# Reworking a nanobody interface against toxin HicA

The target is toxin HicA: MDKKEIINKLTNNNKNIKYSYFCNIIESFGFVCKRQRGSHRIYSRIGISELINIQNVNGEVKPYQVKQFLYLVNKYNLEE

The starting nanobody, numbered sequentially along its chain: QVQLVETGGGLVQTGGSLRLSCKASGRTKGIFIVGWFRQAPGKERDFVAKIFWVTSETTYADSVKGRFTISRDNASNMVYLLMNNLKPEDTAVYYCAARVSFGEGTTEPSSYDYWGQGTQVTVSS

In silico complex, binder last:
Amino acid sequence: MDKKEIINKLTNNNKNIKYSYFCNIIESFGFVCKRQRGSHRIYSRIGISELINIQNVNGEVKPYQVKQFLYLVNKYNLEE
Amino acid sequence: QVQLVETGGGLVQTGGSLRLSCKASGRTKGIFIVGWFRQAPGKERDFVAKIFWVTSETTYADSVKGRFTISRDNASNMVYLLMNNLKPEDTAVYYCAARVSFGEGTTEPSSYDYWGQGTQVTVSS
């Protein structure tokens, strides 16, 4: 599934997204896990000043965290 | 650097409708959330509604839920507030605001980075 298809899917549904799936998506967009503390992973990417904190909540991510990722994709044109 | 300009305010009778517009310009790809706030005379700015820039998901203050609708036109960088069944209590200066950062408190005025100049809405009995 290409990056544009992934972004469209997440834009239409940001609920009930599995944690491992979402982490794989973030990594495929060039983010690197810098730290894992308990149920949280902190991701960064060269050229992006914002960090993404992803929390594993019973195997899923919070919808707000999906919205934060989509914001960065839009701001930095990461789907290209 | 985001600039916001509100239009559409005015005088309307109780039970009437009005649509406010907010034109966003500048670095609009940096917008995370756009919110509408209002300030009645002698009061603090109160949250009205917000919309996430990319997903268009919306949240409303309880006092306006079911009467007001926030929406976005992606092509024109316009955000709208359709206000139906207006009451005298809705009389206020309405402000459009943009948040360009992450964080909690997305209904707090202090969490928004750029503000319009406001547009007056007056609801007569």
């Amino acid at each position: 599934m290409d990056k544009k298809e992934i972004i469209n899917k997440l834009t239409n549904n940001n609920k009930n997204i599995k944690y491992s799936y979402f982490c794989n998506i973030i990594e495929s967009f060039g983010f690197v896990c810098k730290r894992q503390r308990g149920s949280h992973r902190i991701y960064s990417r060269i050229g992006i000043s914002e960090l993404i904190n992803i929390q594993n909540v019973n195997g899923e991510v919070k919808p707000y965290q999906v919205k934060q990722f989509l914001y960065l994709v839009n701001k930095y044109n990461l789907e290209e | 650097q985001v600039q916001l300009v509100e239009t559409g305010g005015g005088l309307v009778q109780t039970g009437g409708s009005l649509r406010l517009s907010c034109k966003a310009s500048g670095r609009t790809k940096g917008i995370f959330i756009v919110g509408w706030f209002r300030q009645a005379p002698g009061k603090e700015r109160d949250f009205v509604a917000k919309i996430f820039w990319v997903t268009s998901e919306t949240t409303y203050a309880d006092s306006v839920k079911g009467r007001f609708t926030i929406s976005r036109d992606n092509a024109s960088n316009m955000v709208y507030l359709l206000m139906n069944n207006l009451k005298p209590e809705d009389t206020a200066v309405y402000y459009c605001a943009a948040r360009v950062s992450f964080g909690e408190g997305t209904t707090e005025p202090s969490s928004y980075d750029y503000w319009g100049q406001g547009t007056q809405v007056t609801v007569s009995s």

All structures and binding outcomes here are computed predictions, and none comes from an experiment.

## Binder loops facing HicA's helical surface

The first design changes the binder's valine 54 to threonine, in the CDR2 loop, where valine rests against HicA's Asn74. It is predicted to bind more weakly than the starting nanobody, our baseline until a design outperforms it. No reliable pose emerges, but threonine swaps a methyl group for a hydroxyl at nearly the same size, so added polarity is the likely cost.

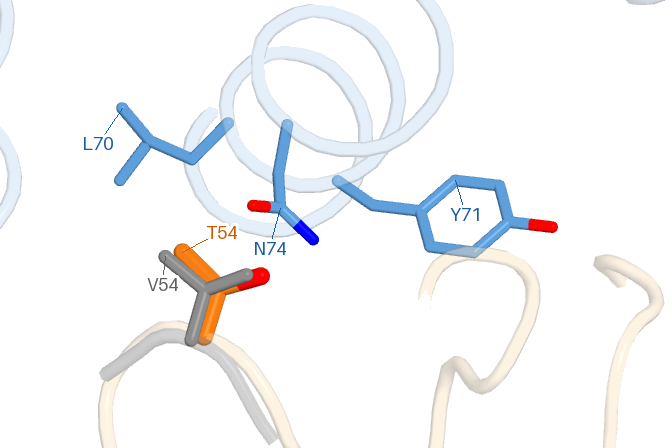
Valine 54 to threonine, with the old side chain in gray, the new one in orange, and HicA's Leu70, Tyr71 and Asn74 in blue. These views use one predicted model apiece and draw its polar contacts as dashes; only those that persist from model to model count as bonds in the text.

Next come three binder mutations together: phenylalanine 52 to isoleucine, valine 54 to phenylalanine and phenylalanine 102 to isoleucine. Phe52 lies against HicA's Tyr64 and Lys67, Val54 against its Asn74, and Phe102, in CDR3, against its Glu50, Gln68, Tyr71 and Leu72. The design scores below the baseline. Its placement is uncertain, and no single mutation can be blamed.

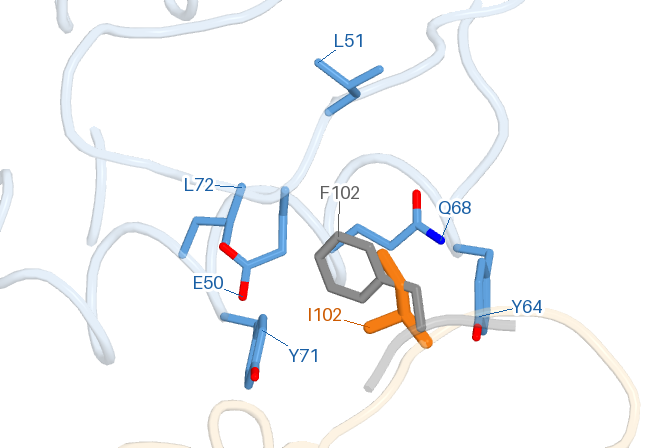
Phenylalanine 102 to isoleucine, laid onto the baseline pose near HicA's Glu50, Gln68, Tyr71 and Leu72.

Another design combines lysine 29 to threonine, phenylalanine 32 to leucine and glutamate 57 to leucine. In CDR1, Lys29 hydrogen-bonds to HicA's Asn77, while Phe32 touches its Tyr64, Lys67, Gln68 and Tyr71. In CDR2, Glu57 hydrogen-bonds to HicA's Asn14 and forms a salt bridge with its Lys67. This is a far poorer predicted binder. It has no dependable pose, though lost polar bonds and a lost aromatic ring could both contribute.

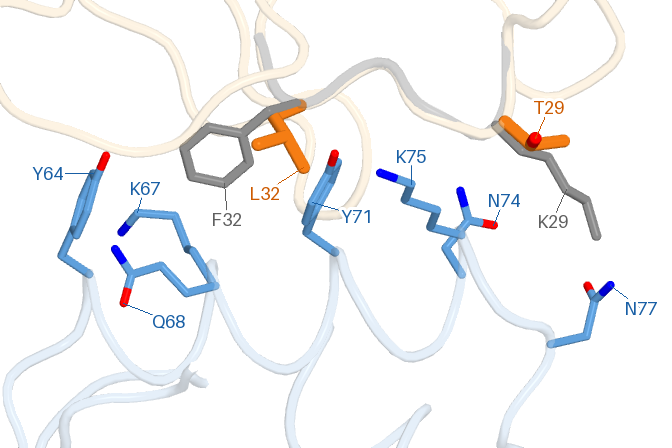
Phenylalanine 32 to leucine and lysine 29 to threonine, overlaid on the baseline pose beside HicA's Tyr64, Lys67, Tyr71 and Asn77.

Glycine 30 to phenylalanine comes with glutamate 57 to tryptophan and phenylalanine 102 to threonine. Gly30 makes a backbone hydrogen bond to HicA's Tyr71, which Phe102 also touches, and Glu57 holds the target's Asn14 and Lys67. The combination is predicted to bind much worse. Its contacts cannot be trusted, but removing the charge at position 57 is one plausible cause.

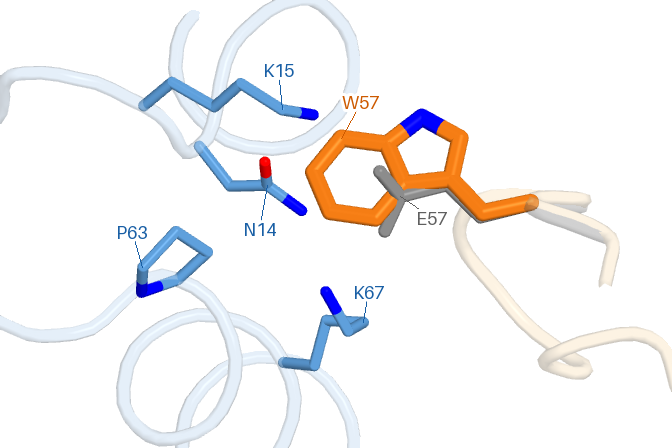
Glutamate 57 to tryptophan, placed on the baseline pose near HicA's Asn14, Lys15, Pro63 and Lys67.

## Around HicA's Lys67 and Asn74

Phenylalanine 32 to tyrosine adds a hydroxyl to the binder ring that meets HicA's Tyr64, Lys67, Gln68 and Tyr71. The design scores about level with the baseline and is not kept. Tyr32 touches only the target's Tyr71, and the binder's Phe52 and Glu57 lose some packing too, which suggests that those particular contacts contribute little.

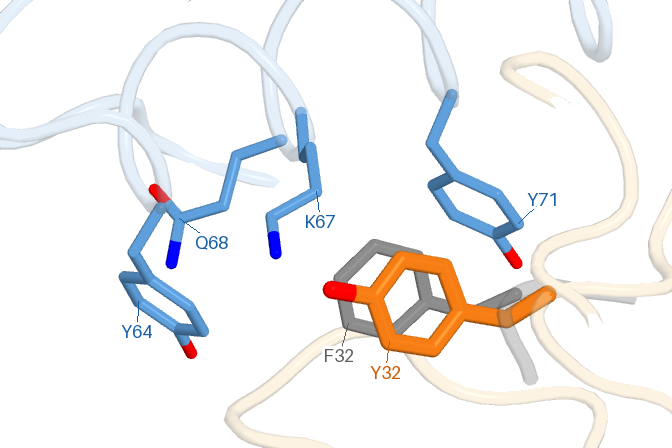
Phenylalanine 32 to tyrosine, with HicA's Tyr64, Lys67, Gln68 and Tyr71.

Valine 54 to asparagine puts an amide where the binder leans on HicA's Asn74. Predicted binding is weaker. The pose is unresolved, but threonine and asparagine now point the same way: this spot seems to prefer a nonpolar side chain, even though its partner is polar.

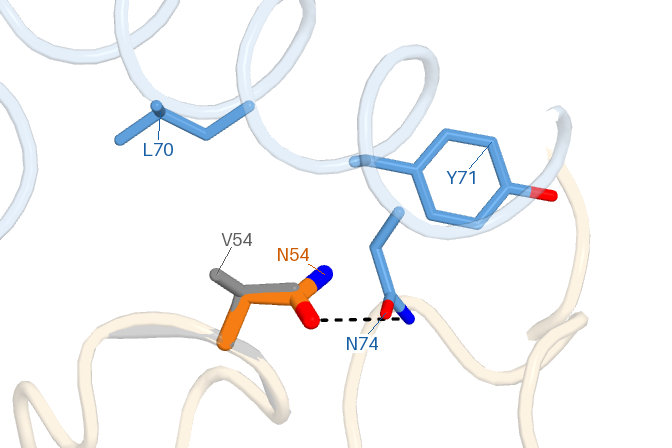
Valine 54 to asparagine, beside HicA's Leu70, Tyr71 and Asn74.

Phenylalanine 52 to histidine alters the ring lying against HicA's Tyr64 and Lys67. The design is predicted to bind about as well as the baseline, which stays. His52 retains only the Lys67 contact, while the binder's Phe102 and Glu104 pick up HicA's Tyr64, and Phe32 and Glu57 shed some packing. Position 52 apparently does not need a strongly hydrophobic ring.

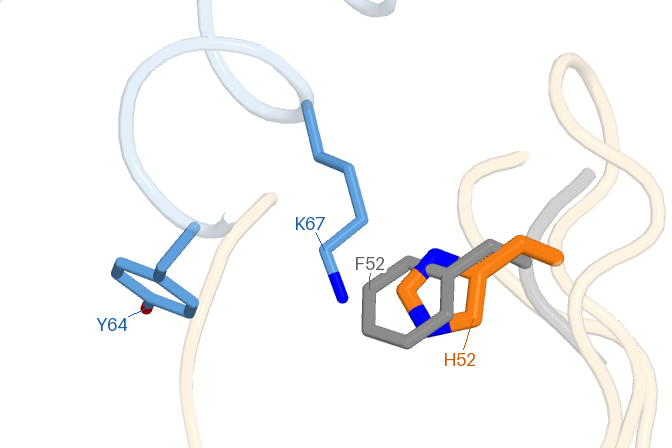
Phenylalanine 52 to histidine, next to HicA's Tyr64 and Lys67.

Glutamate 57 to leucine now appears alone, replacing the partner of HicA's Asn14 and Lys67. It scores far below the baseline. No convincing pose is found, but leucine's side chain can form neither the hydrogen bond nor the salt bridge, which probably explains the drop. Losing Glu57 may likewise have been enough to undermine both earlier combinations that removed it.

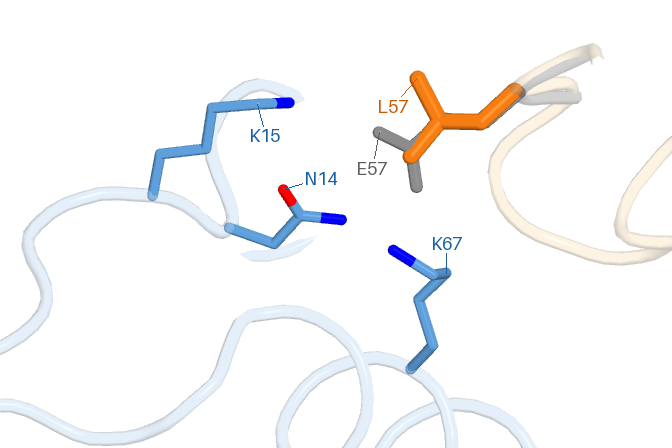
Glutamate 57 to leucine, set on the baseline pose with HicA's Asn14, Lys15 and Lys67.

## CDR1 and CDR3 around HicA's Tyr71

The next design joins isoleucine 31 to serine, phenylalanine 52 to valine and phenylalanine 102 to lysine. Ile31 only grazes HicA's Tyr71, Phe52 meets its Tyr64 and Lys67, and Phe102 covers the patch around its Gln68 and Tyr71. The result is predicted to bind much more weakly. Placing a charge where a ring was packed may be costly, though that is a guess given the accompanying mutations and an uncertain pose.

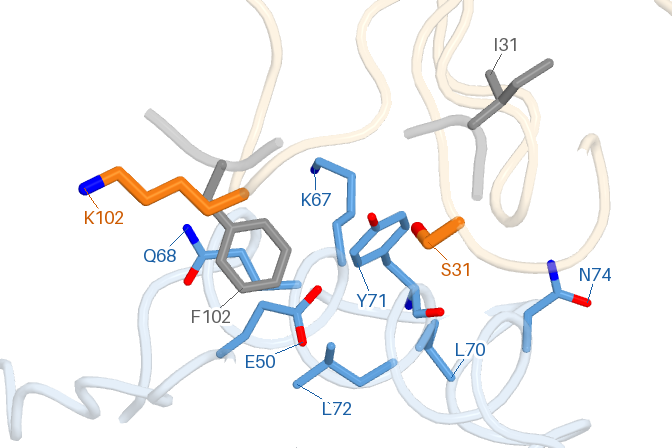
Phenylalanine 102 to lysine and isoleucine 31 to serine, superimposed on the baseline pose near HicA's Glu50, Gln68, Tyr71 and Leu72.

Glycine 30 to arginine adds a long, positive side chain where the binder's backbone bonds to HicA's Tyr71. Predicted binding is essentially unchanged, so glycine stays. Arg30 preserves that bond but sits near the like charge of HicA's Lys75, and the binder's Val100 loses its own bond to Tyr71. There seems to be room for a side chain here, although this one brings no net benefit.

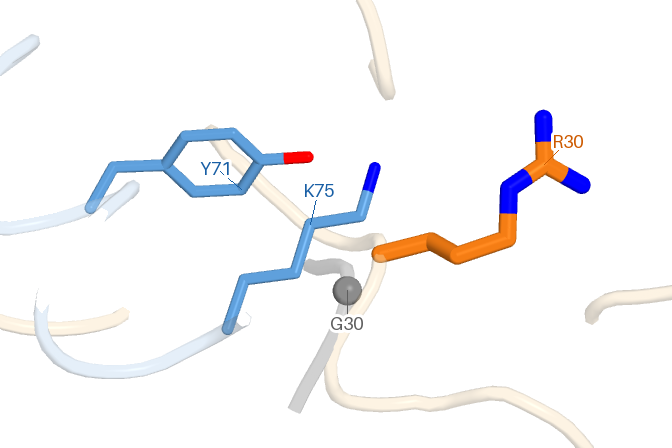
Glycine 30 to arginine, with HicA's Tyr71 and Lys75.

Lysine 29 to glutamine, valine 54 to tyrosine and glycine 103 to phenylalanine arrive together. The original residues contact HicA's Asn77, Asn74 and Tyr64 respectively, Gly103 through a backbone hydrogen bond. This design is a much poorer predicted binder. The new rings may crowd the interface, but there is no trustworthy pose to confirm it.

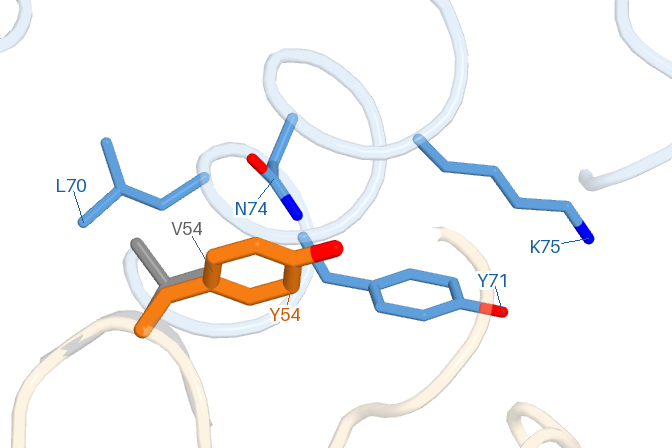
Valine 54 to tyrosine, laid onto the baseline pose beside HicA's Leu70, Tyr71, Asn74 and Lys75.

Another combination is phenylalanine 52 to glutamine, serine 101 to glycine and phenylalanine 102 to tryptophan. Ser101 has no stable contact with HicA, whereas Phe52 touches its Tyr64 and Lys67, and Phe102 its Tyr71 patch. The design scores far below the baseline. With the pose unsettled, contacts offer no explanation, though a bulkier ring or a floppier CDR3 could be responsible.

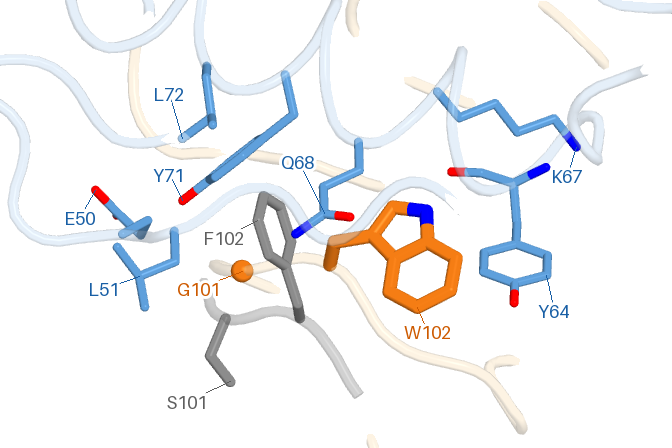
Phenylalanine 102 to tryptophan and serine 101 to glycine, near HicA's Glu50, Tyr64, Gln68, Tyr71 and Leu72.

## Side chains facing HicA's Asn77 and Lys67

Lysine 29 to arginine keeps the positive charge on the residue that hydrogen-bonds to HicA's Asn77. The design is predicted to bind more tightly and becomes the baseline. Arg29 lies against Asn77 and forms backbone-mediated hydrogen bonds with the target's Asn74, including one to that residue's main chain. Arginine's broad guanidinium group offers more hydrogen-bond donors than lysine's amine, which probably helps. Elsewhere, Phe102 gains contact with HicA's Tyr64, Phe32 loses the target's Tyr64 and Gln68, and Gly30 loses its bond to Tyr71.

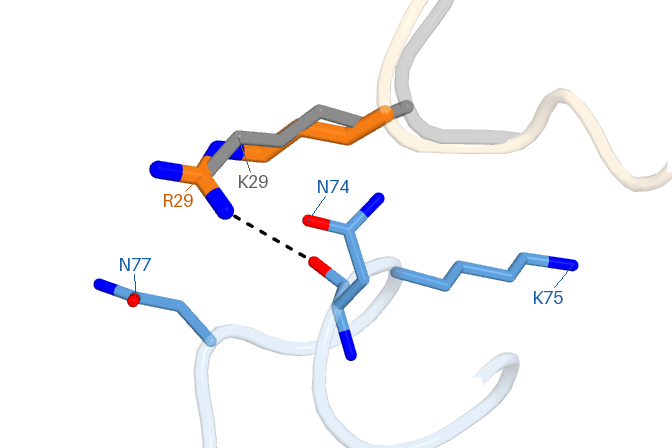
Lysine 29 to arginine, with HicA's Asn74, Lys75 and Asn77.

With Arg29 in place, phenylalanine 52 to glutamate replaces a ring that now touches only HicA's Lys67. This is a far better predicted binder, and the mutation is carried forward. Glu52 still packs against Lys67 and adds a salt bridge, so the target's lysine pairs with both Glu52 and Glu57. Arg29 also reaches HicA's Lys75, and Gly30 regains its bond to Tyr71. Since histidine made little difference earlier, negative charge is a likelier explanation than polarity alone.

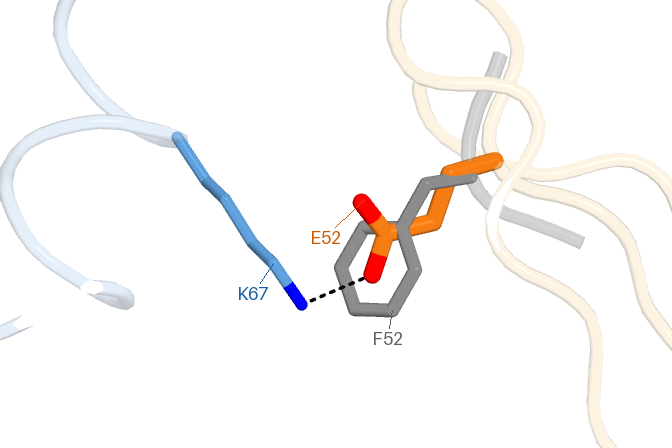
Phenylalanine 52 to glutamate, beside HicA's Lys67.

## Backbone contacts with HicA's Tyr71

Valine 100 to threonine changes a CDR3 residue whose backbone hydrogen-bonds to HicA's Tyr71. The design scores on a par with the baseline, and valine is retained. Thr100 makes the same bond, so the swap probably matters little because this contact runs through the main chain.

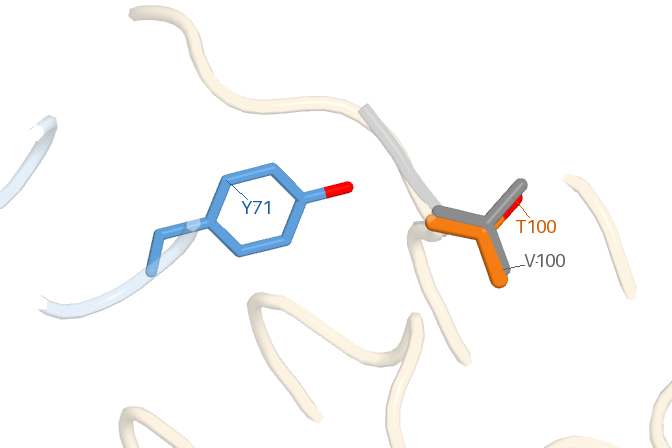
Valine 100 to threonine, next to HicA's Tyr71.

Glycine 30 to serine is combined with arginine 99 to lysine and proline 109 to valine. Gly30 bonds through its backbone to HicA's Tyr71, while the two CDR3 residues make no lasting contact with the target. The design is predicted to bind better, and all three mutations are kept. Ser30 makes the same bond, and Lys99 and Val109 remain without steady partners, so the contacts do not explain the gain. An effect on loop shape is possible, but no one mutation can take the credit.

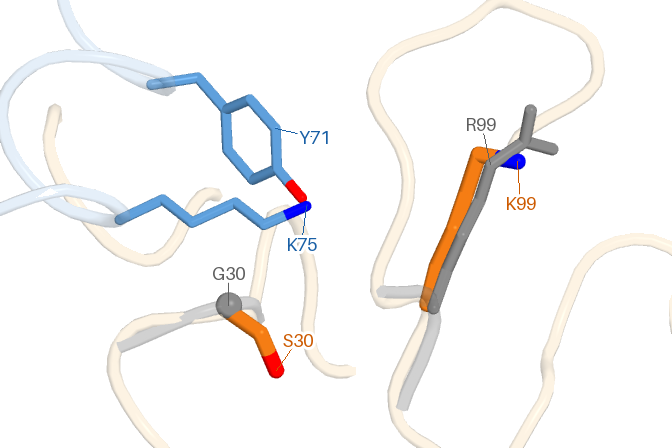
Glycine 30 to serine and arginine 99 to lysine, with HicA's Tyr71 and Lys75.

## The interface as a whole

The best design carries Arg29, Ser30, Glu52, Lys99 and Val109. It is predicted to bind far more tightly than the starting nanobody, and its interface is modelled with confidence.

Its sequence is: QVQLVETGGGLVQTGGSLRLSCKASGRTRSIFIVGWFRQAPGKERDFVAKIEWVTSETTYADSVKGRFTISRDNASNMVYLLMNNLKPEDTAVYYCAAKVSFGEGTTEVSSYDYWGQGTQVTVSS

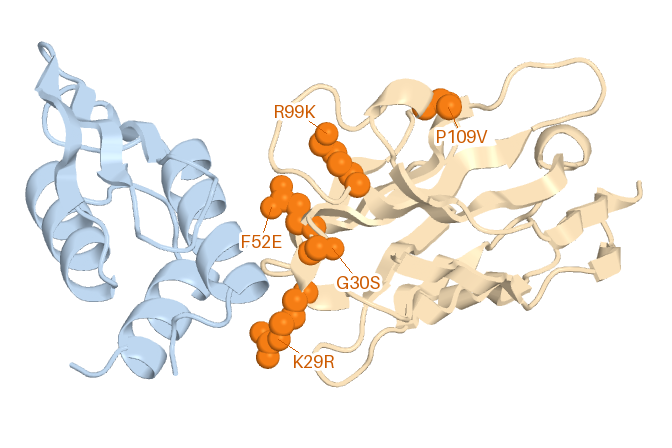
The final complex, with HicA in pale blue, the nanobody in pale orange and the side chains that differ from the start as orange spheres.

The predictions favor, above all, negative charge around HicA's Lys67, supplied by glutamates at binder positions 52 and 57, with Glu57 also bonding to the target's Asn14. They prefer arginine at position 29, against HicA's Asn74, Lys75 and Asn77, and a small nonpolar residue such as valine at position 54.

HicA's Tyr71 is the other hub, receiving backbone hydrogen bonds from binder positions 30 and 100, where side chains have some freedom. It also meets a ring at position 32, either phenylalanine or tyrosine, and the binder's Phe102, which extends across the target's Tyr64, Lys67 and Gln68. Phe102 looks worth preserving, although it was only ever replaced alongside other mutations.

The changes to avoid, as modelled, are trading Glu57 for a hydrophobic residue and making position 54 polar. Large rings at positions 54 and 103 are also suspect, on the weaker evidence of combined mutations.